Q: Which surface does this 63-residue minibinder cover on its target, a mannose-6-phosphate isomerase-like protein of the cupin superfamily from Hyphomicrobiales?

Target: MMDQDSRDRALVRRAGEGTGNQAFDLPRTFLVRSDEVNGAFSHWIEKVPAGAGPPMHVHHREQELFRVLAGQFRFWCAGEAQDLTDGDTVLIPKGAPHTFKNIGSSEGQLLITLTPGDGDGFFIEVERLGLHPSRDMPQIVEIAGRYGLEFVGPPPA

Starting binder: MKALLAVLALSMIAPEIDTSGWKALYEGENRVIFQDKDGDYWIVYWDEEENELSHARIWKAPR

Structure prediction before any mutation:
Amino acid sequence: MMDQDSRDRALVRRAGEGTGNQAFDLPRTFLVRSDEVNGAFSHWIEKVPAGAGPPMHVHHREQELFRVLAGQFRFWCAGEAQDLTDGDTVLIPKGAPHTFKNIGSSEGQLLITLTPGDGDGFFIEVERLGLHPSRDMPQIVEIAGRYGLEFVGPPPA
Amino acid sequence: MKALLAVLALSMIAPEIDTSGWKALYEGENRVIFQDKDGDYWIVYWDEEENELSHARIWKAPR
């Protein structure tokens, strides 16, 4: 039985709080996990070293919203590239092949939202299992598939 | 070893290497040989001693 106080209360996450994640040696701080909101969305900060970015990939189940909190990023989506900086926002449509790269000279930060939210489970599972691309790429790809995440190729030049 | 898996892994473990446009020349059981955009050849292979993927440039094309 859910008590009245928990039903009506805001979920507050203070600066510097949140659930940490180190999957792929990239620091993440989950501000709202999917399991806290019945799958409605997930929401995290990702610190991205200079020159870093993921392979080209597709989220088959989610739209993905990025806001640049700090730094300079190139985003590719559906064959087009856009350069974004502090305060800029880009929405990646469900099913669109995309990637990004920190094109600055220092660590950048992205605020990322998936809707629906269950895709955060990919990073949680990768970390829990201690997986790394140098050893475990087939298993990483299999897990990604369960979350509707498809890696489709290397990053663009 | 599938070429897509090899290049995905390499792009994540060695992001300083520009893997865009790499072409697979040979897919073996534990290795893939690629040619990059400059015509250089690379190998991505399973290192049995370290139990992980490794890579090397194995030939530089004349410039």
């Amino acid at each position: 039985m859910m008590d009245q106080d928990s039903r009506d209360r805001a979920l507050v996450r203070r600066a510097g709080e949140g659930t940490g994640n180190q999957a792929f040696d990239l620091p993440r701080t989950f501000l709202v996990r999917s399991d806290e909101v019945n799958g409605a969305f997930s929401h995290w900060i990702e610190k991205v070293p200079a020159g870093a970015g993921p392979p080209m990939h597709v989220h088959h189940r989610e739209q993905e919203l990025f806001r640049v909190l700090a730094g300079q990023f190139r985003f590719w989506c559906a064959g087009e590239a856009q350069d974004l900086t502090d305060g800029d926002t880009v929405l990646i449509p469900k099913g669109a092949p995309h990637t990004f790269k920190n094109i600055g000279s220092s660590e950048g930060q992205l605020l990322i939202t998936l809707t629906p939210g269950d895709g955060d489970g990919f990073f949680i599972e990768v970390e829990r299992l201690g997986l790394h691309p140098s050893r475990d790429m087939p298993q990483i790809v299999e897990i990604a598939g369960r979350y509707g995440l498809e890696f489709v190729g290397p990053p663009p030049a | 070893m599938k070429a897509l898996l090899a290049v995905l892994a390499l792009s994540m473990i060695a992001p300083e290497i520009d893997t865009s446009g790499w072409k697979a020349l040979y897919e073996g059981e534990n290795r893939v040989i690629f040619q990059d955009k400059d015509g250089d050849y690379w190998i991505v292979y399973w290192d049995e001693e370290e139990n992980e993927l490794s890579h090397a440039r194995i030939w530089k094309a004349p410039r």

A: A largely nonpolar, proline-rich patch. The binder's first helix lies across target Phe24, Pro55, Pro133, Met137 and Phe151, also reaching Pro138, Val141, Pro154 and Pro155. A binder loop meets target Pro156 and Ala157, while its strands touch target Ser134 and Arg135. All structures and binding effects here are computed, not measured.

Q: How do the binder substitutions Y26K and E49D change affinity?

A: They probably raise it, and this variant becomes the working design. Neither position, in the first strand and a loop respectively, steadily touches the target before or after. Binder Ser11 and Thr19 gain contact with target Pro154, so the benefit may be indirect.

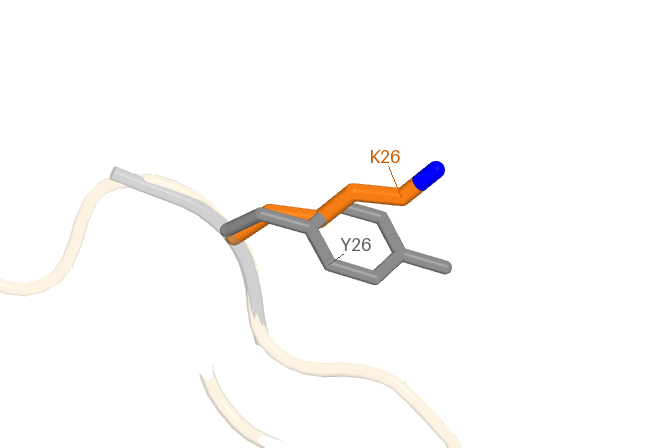
Y26K, with no target residue near enough to draw; close-ups show old side chains in gray, new ones in orange and target residues in blue. The close-ups each come from a single predicted structure, whose polar contacts are dashed; the discussion ignores those that don't recur across predictions.

Q: True or false: I17V, K23R and S54G would cost some binding.

A: False; predicted binding is about the same, and they are not kept. These loop and strand positions make no lasting target contact with either set of side chains.

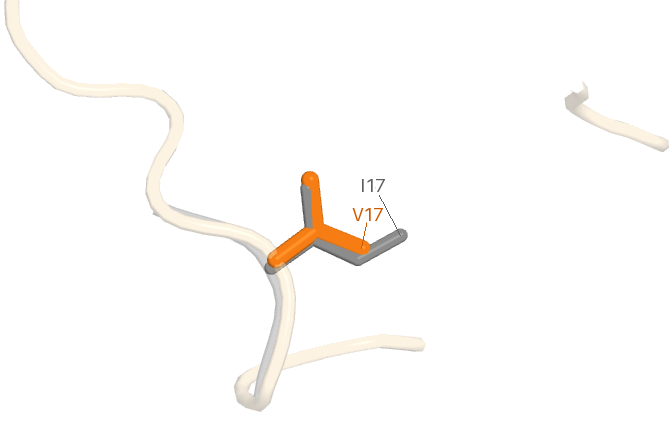
I17V, with no target residue near enough to draw.

Q: Does the variant with M12W, I13Q and S20F hold on as well as the working design?

A: No, it is predicted to hold far less well, and cannot be placed reliably. Binder Met12 normally nestles among target Phe24, Pro55, Pro133 and Met137, where tryptophan may be too bulky. Glutamine adds polarity beside target Pro133, and phenylalanine adds bulk beside Pro156, so any of them could contribute.

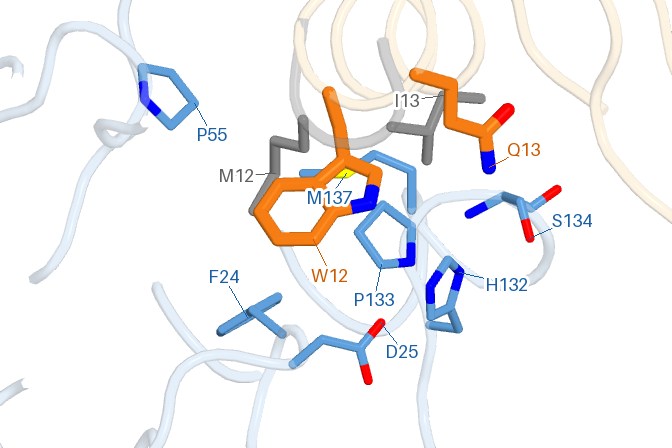
M12W and I13Q laid onto the earlier pose, near target Phe24, Pro55, Pro133 and Met137.

Q: Is the effect of M12L, I13H and P15Q positive, negative or null?

A: Strongly negative in the prediction, with no dependable binding arrangement. Branched leucine may lack methionine's flexible reach, and histidine replaces an aliphatic side chain against target Pro133 and Ser134. Binder Pro15 only grazes target Gly51, though it may shape its own loop.

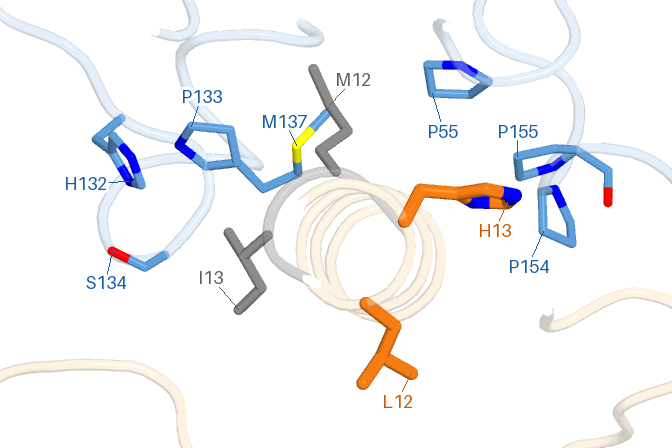
M12L and I13H laid onto the earlier pose, near target Pro55, Pro133, Ser134 and Met137.

Q: What do L5D, Y41L and A56K do to affinity?

A: They probably raise it, and all join the working design. On the helix, binder Leu5 touches target Pro138 and Val141, whereas aspartate keeps only Pro138. Binder strand positions 41 and 56 stay out of steady contact. The contacts do not explain the gain.

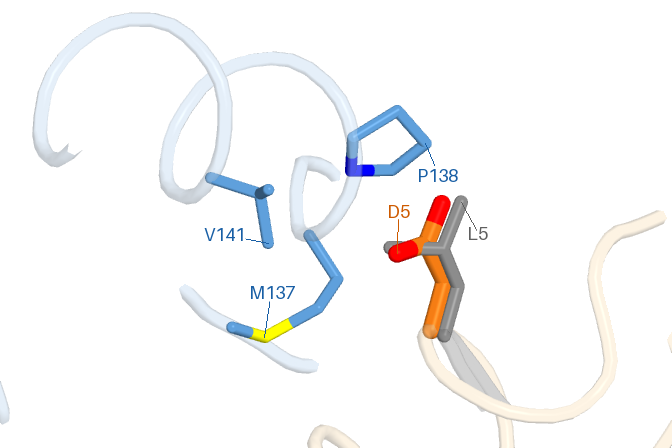
L5D beside target Met137, Pro138 and Val141.

Q: True or false: A9R, T19M and E52Q would weaken binding.

A: True; the predicted loss is large and the placement uncertain. Binder Ala9 sits against target Pro133 and Met137, perhaps leaving no room for arginine. The other substitutions may disturb binder Thr19's contact with target Pro154 and binder Glu52's hydrogen bond to target Ser134.

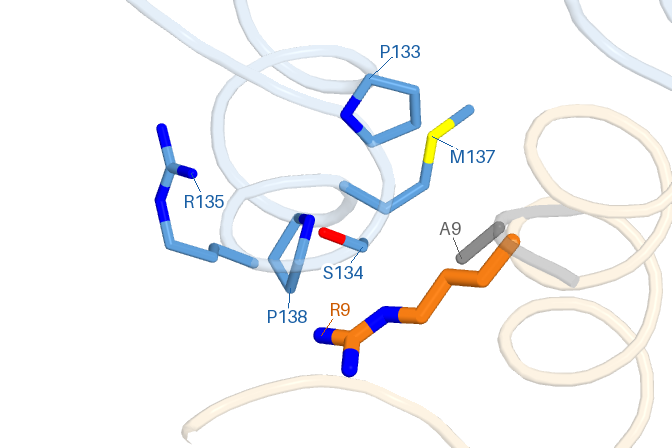
A9R beside target Pro133, Ser134 and Met137.

Q: With L8F, I13M and E52V, does the binder hold on as well?

A: No, its modelled hold is far weaker, with no trustworthy pose. Binder Leu8 fits against target Pro55, Met137, Phe151 and Gly153, a site that may not suit a rigid ring. Methionine changes the shape offered to target Pro133, and valine's side chain cannot hydrogen-bond to target Ser134.

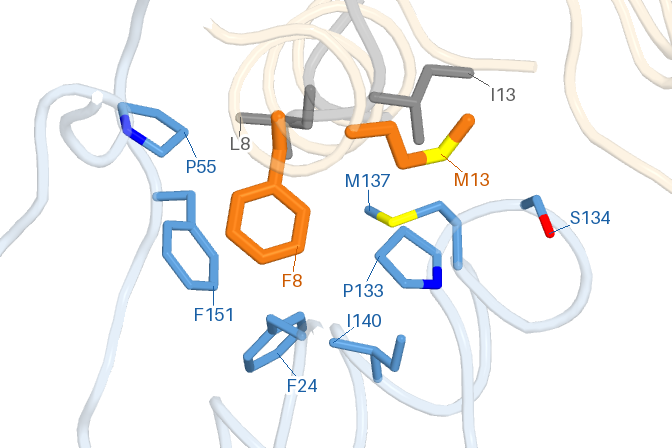
L8F and I13M near target Pro55, Pro133, Met137 and Phe151.

Q: Are L4F and L8T together positive, negative or null for affinity?

A: Sharply negative, by prediction, and the binder's position becomes unclear. Binder Leu4 only brushes the target strand around Val152, but Leu8 is central to the interface. Smaller, more polar threonine plausibly leaves that nonpolar site underfilled.

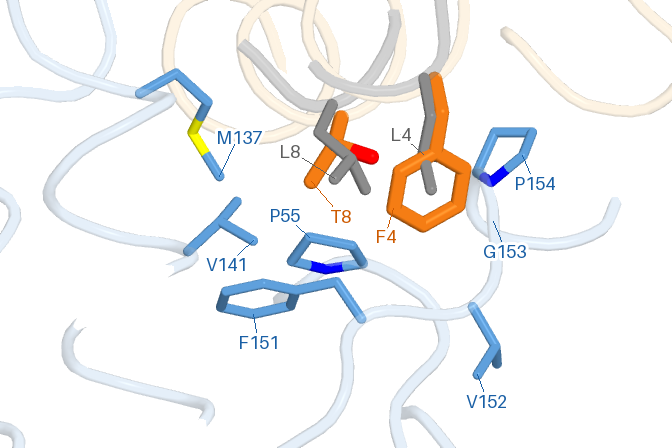
L8T and L4F near target Pro55, Met137, Phe151 and Val152.

Q: How does affinity respond to D5W, S11E and K37M?

A: It probably falls a long way. Tryptophan adds target Met137 to the Pro138 contact, glutamate trades target Pro155 for Pro55, and methionine settles against target Ala157. Other contacts form too, but binder Leu8, Met12 and Thr19 lose target Gly153, Met137 and Pro154 respectively. A charge among prolines, or the added bulk, may shift the helix.

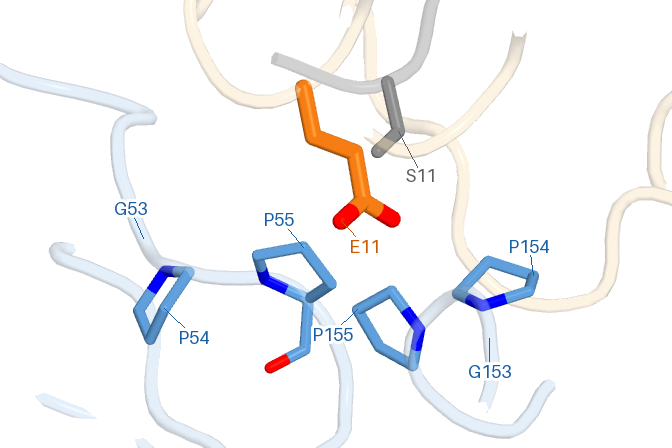
S11E among target Pro55, Pro154 and Pro155.

Q: True or false: I13F, K37Y and W46D would sacrifice some binding.

A: True, binding is predicted to drop. Phenylalanine keeps target Ser134 but loses Pro133, tyrosine gives up a faint touch on target Ala157, and aspartate loses the contact that binder Trp46 makes with target Arg135. Offering that arginine an opposite charge yields no steady salt bridge.

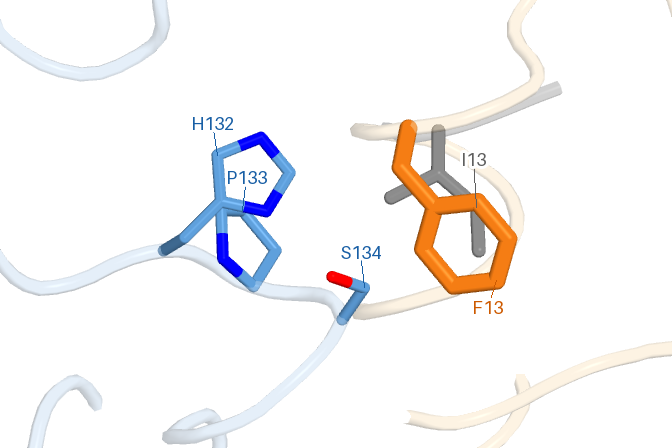
I13F beside target His132, Pro133 and Ser134.

Q: Does the variant with V7I and S11A keep its grip?

A: No, the expected grip is much weaker. Both helix positions still touch target Pro154, but alanine lacks serine's contact with Pro155. The missing hydroxyl or the larger isoleucine may matter, though so small a contact change hardly explains the loss.

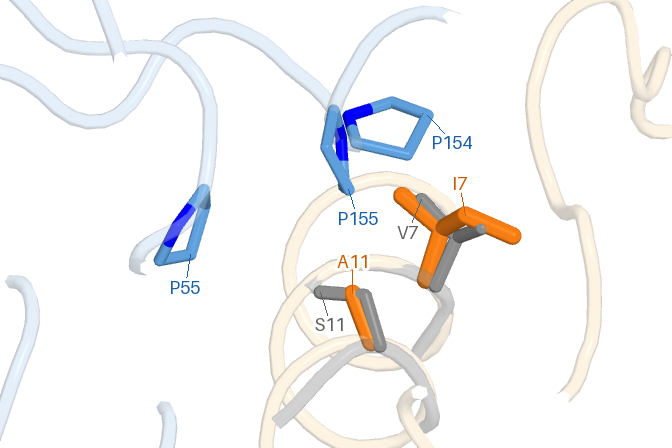
S11A and V7I near target Pro55, Pro154 and Pro155.

Q: Is the effect of M12E with I13L positive, negative or null?

A: Heavily negative in the prediction, without a reliable pose. Glutamate would bring a charge into the nonpolar site by target Phe24 and Met137, which is likely costly. Leucine's different branching may also fit target Pro133 less well.

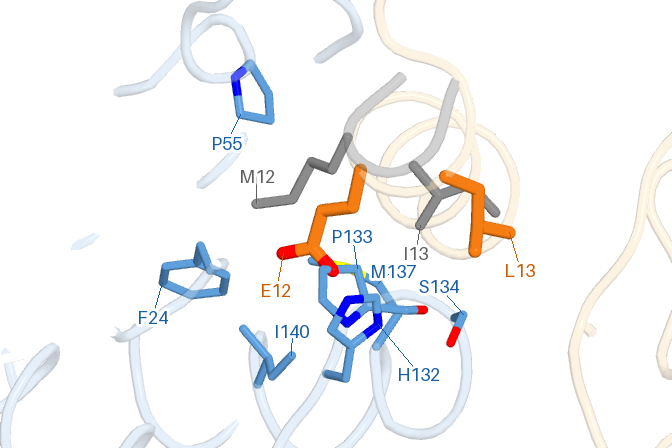
M12E and I13L laid onto the earlier pose, near target Phe24, Pro133 and Met137.

Q: How do S11D, S20F and E52D change affinity?

A: They probably lower it greatly, and no convincing placement emerges. Binder position 11 gains a charge beside target Pro154 and Pro155, and position 20 gains a ring beside target Pro156 and Ala157. Binder Asp52 keeps its charge but may be too short to reach target Ser134.

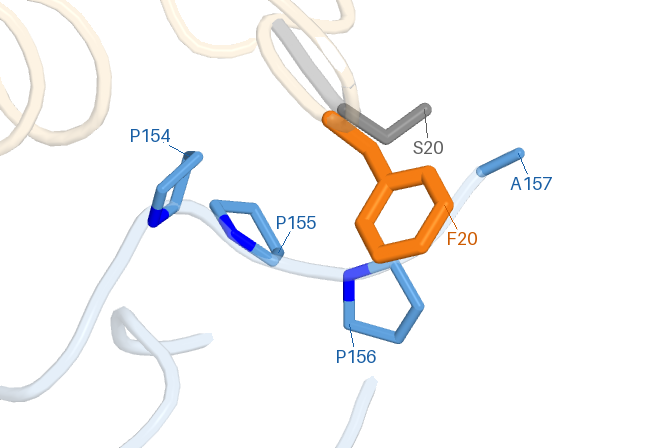
S20F laid onto the earlier pose, near target Pro156 and Ala157.

Q: True or false: I17V, W22F and W59F would cost binding.

A: False; the variant gains predicted binding and becomes the working design. None of these loop or strand positions steadily contacts the target before or after, and binder Ser11 even loses target Pro154. The smaller side chains might adjust the binder's own packing, but the contacts offer no explanation.

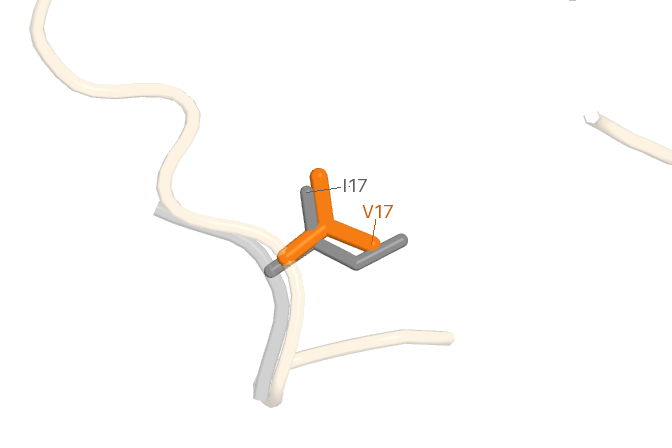
I17V, with no target residue close enough to show.

Q: Does the binder hold on as well with S11L and L53M?

A: No, its computed hold is far poorer and its pose unresolved. Leucine may crowd target Pro155, where serine fits. Binder Leu53 rests against target Ser134 and shares a backbone hydrogen bond with it. Methionine could keep that bond in principle, but might seat the strand differently.

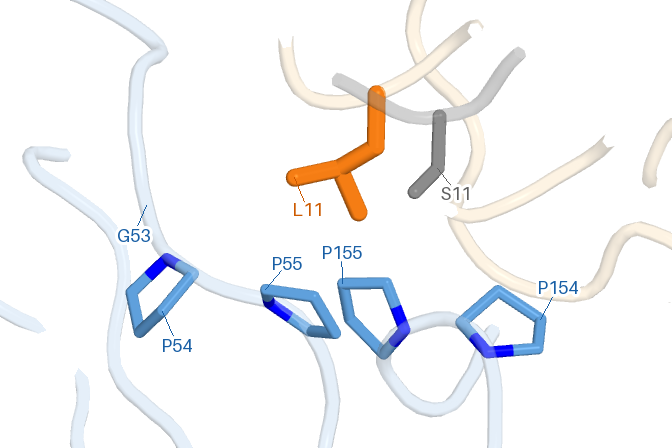
S11L among target Pro55, Pro154 and Pro155.

Q: Are S11W, M12I and E52S positive, negative or null?

A: Very negative, as predicted, with no secure placement. Tryptophan may be too large beside target Pro155, isoleucine may not reach target Phe24 as methionine does, and serine may fall short of target Ser134.

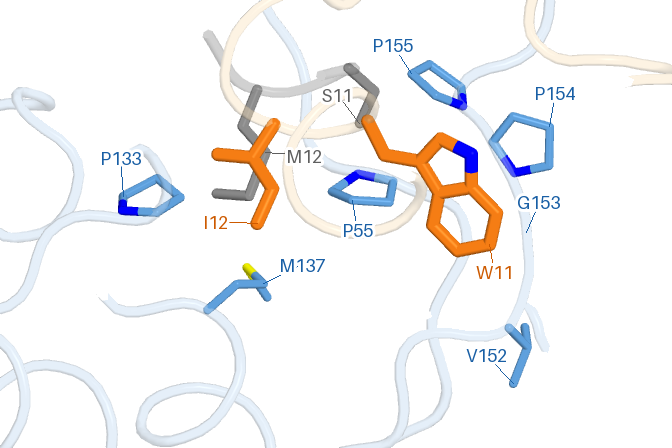
S11W and M12I near target Pro55, Pro133, Met137 and Pro155.

Q: Which design comes out best overall?

A: The one carrying L5D, I17V, W22F, Y26K, Y41L, E49D, A56K and W59F. It is predicted to bind far better than the start, with a confidently modelled interface. Of its new residues, only Asp5 steadily touches the target, at Met137 and Pro138.

Final binder: MKALDAVLALSMIAPEVDTSGFKALKEGENRVIFQDKDGDLWIVYWDEDENELSHKRIFKAPR

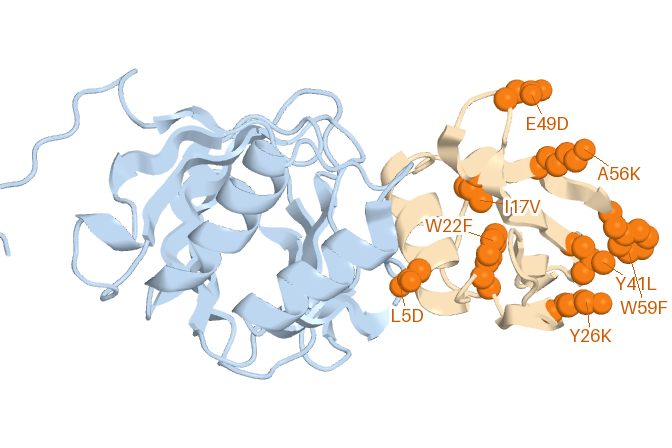
The final complex, with the target pale blue, the binder pale orange and side chains that differ from the start as orange spheres.

Q: What does this target want from a binder?

A: The predictions favor a closely fitted, mostly nonpolar helix. Binder Leu8 and flexible Met12 cover the patch around target Pro55 and Met137, with small Ala9 and branched Ile13 alongside. Compact binder residues Val7, Ser11, Thr19 and Ser20 follow the target loop from Pro154 to Ala157. On the binder's strands, Glu52 and the Leu53 backbone hydrogen-bond to target Ser134, while aromatic Trp46 meets target Arg135.

They disfavor variants that add bulk or charge at binder positions 9 and 11, or reshape 8, 12, 13 or 52, even conservatively. Because the substitutions come in groups, each individual preference is an inference. The predicted gains come from keeping this central set intact and varying positions at the rim or away from the interface.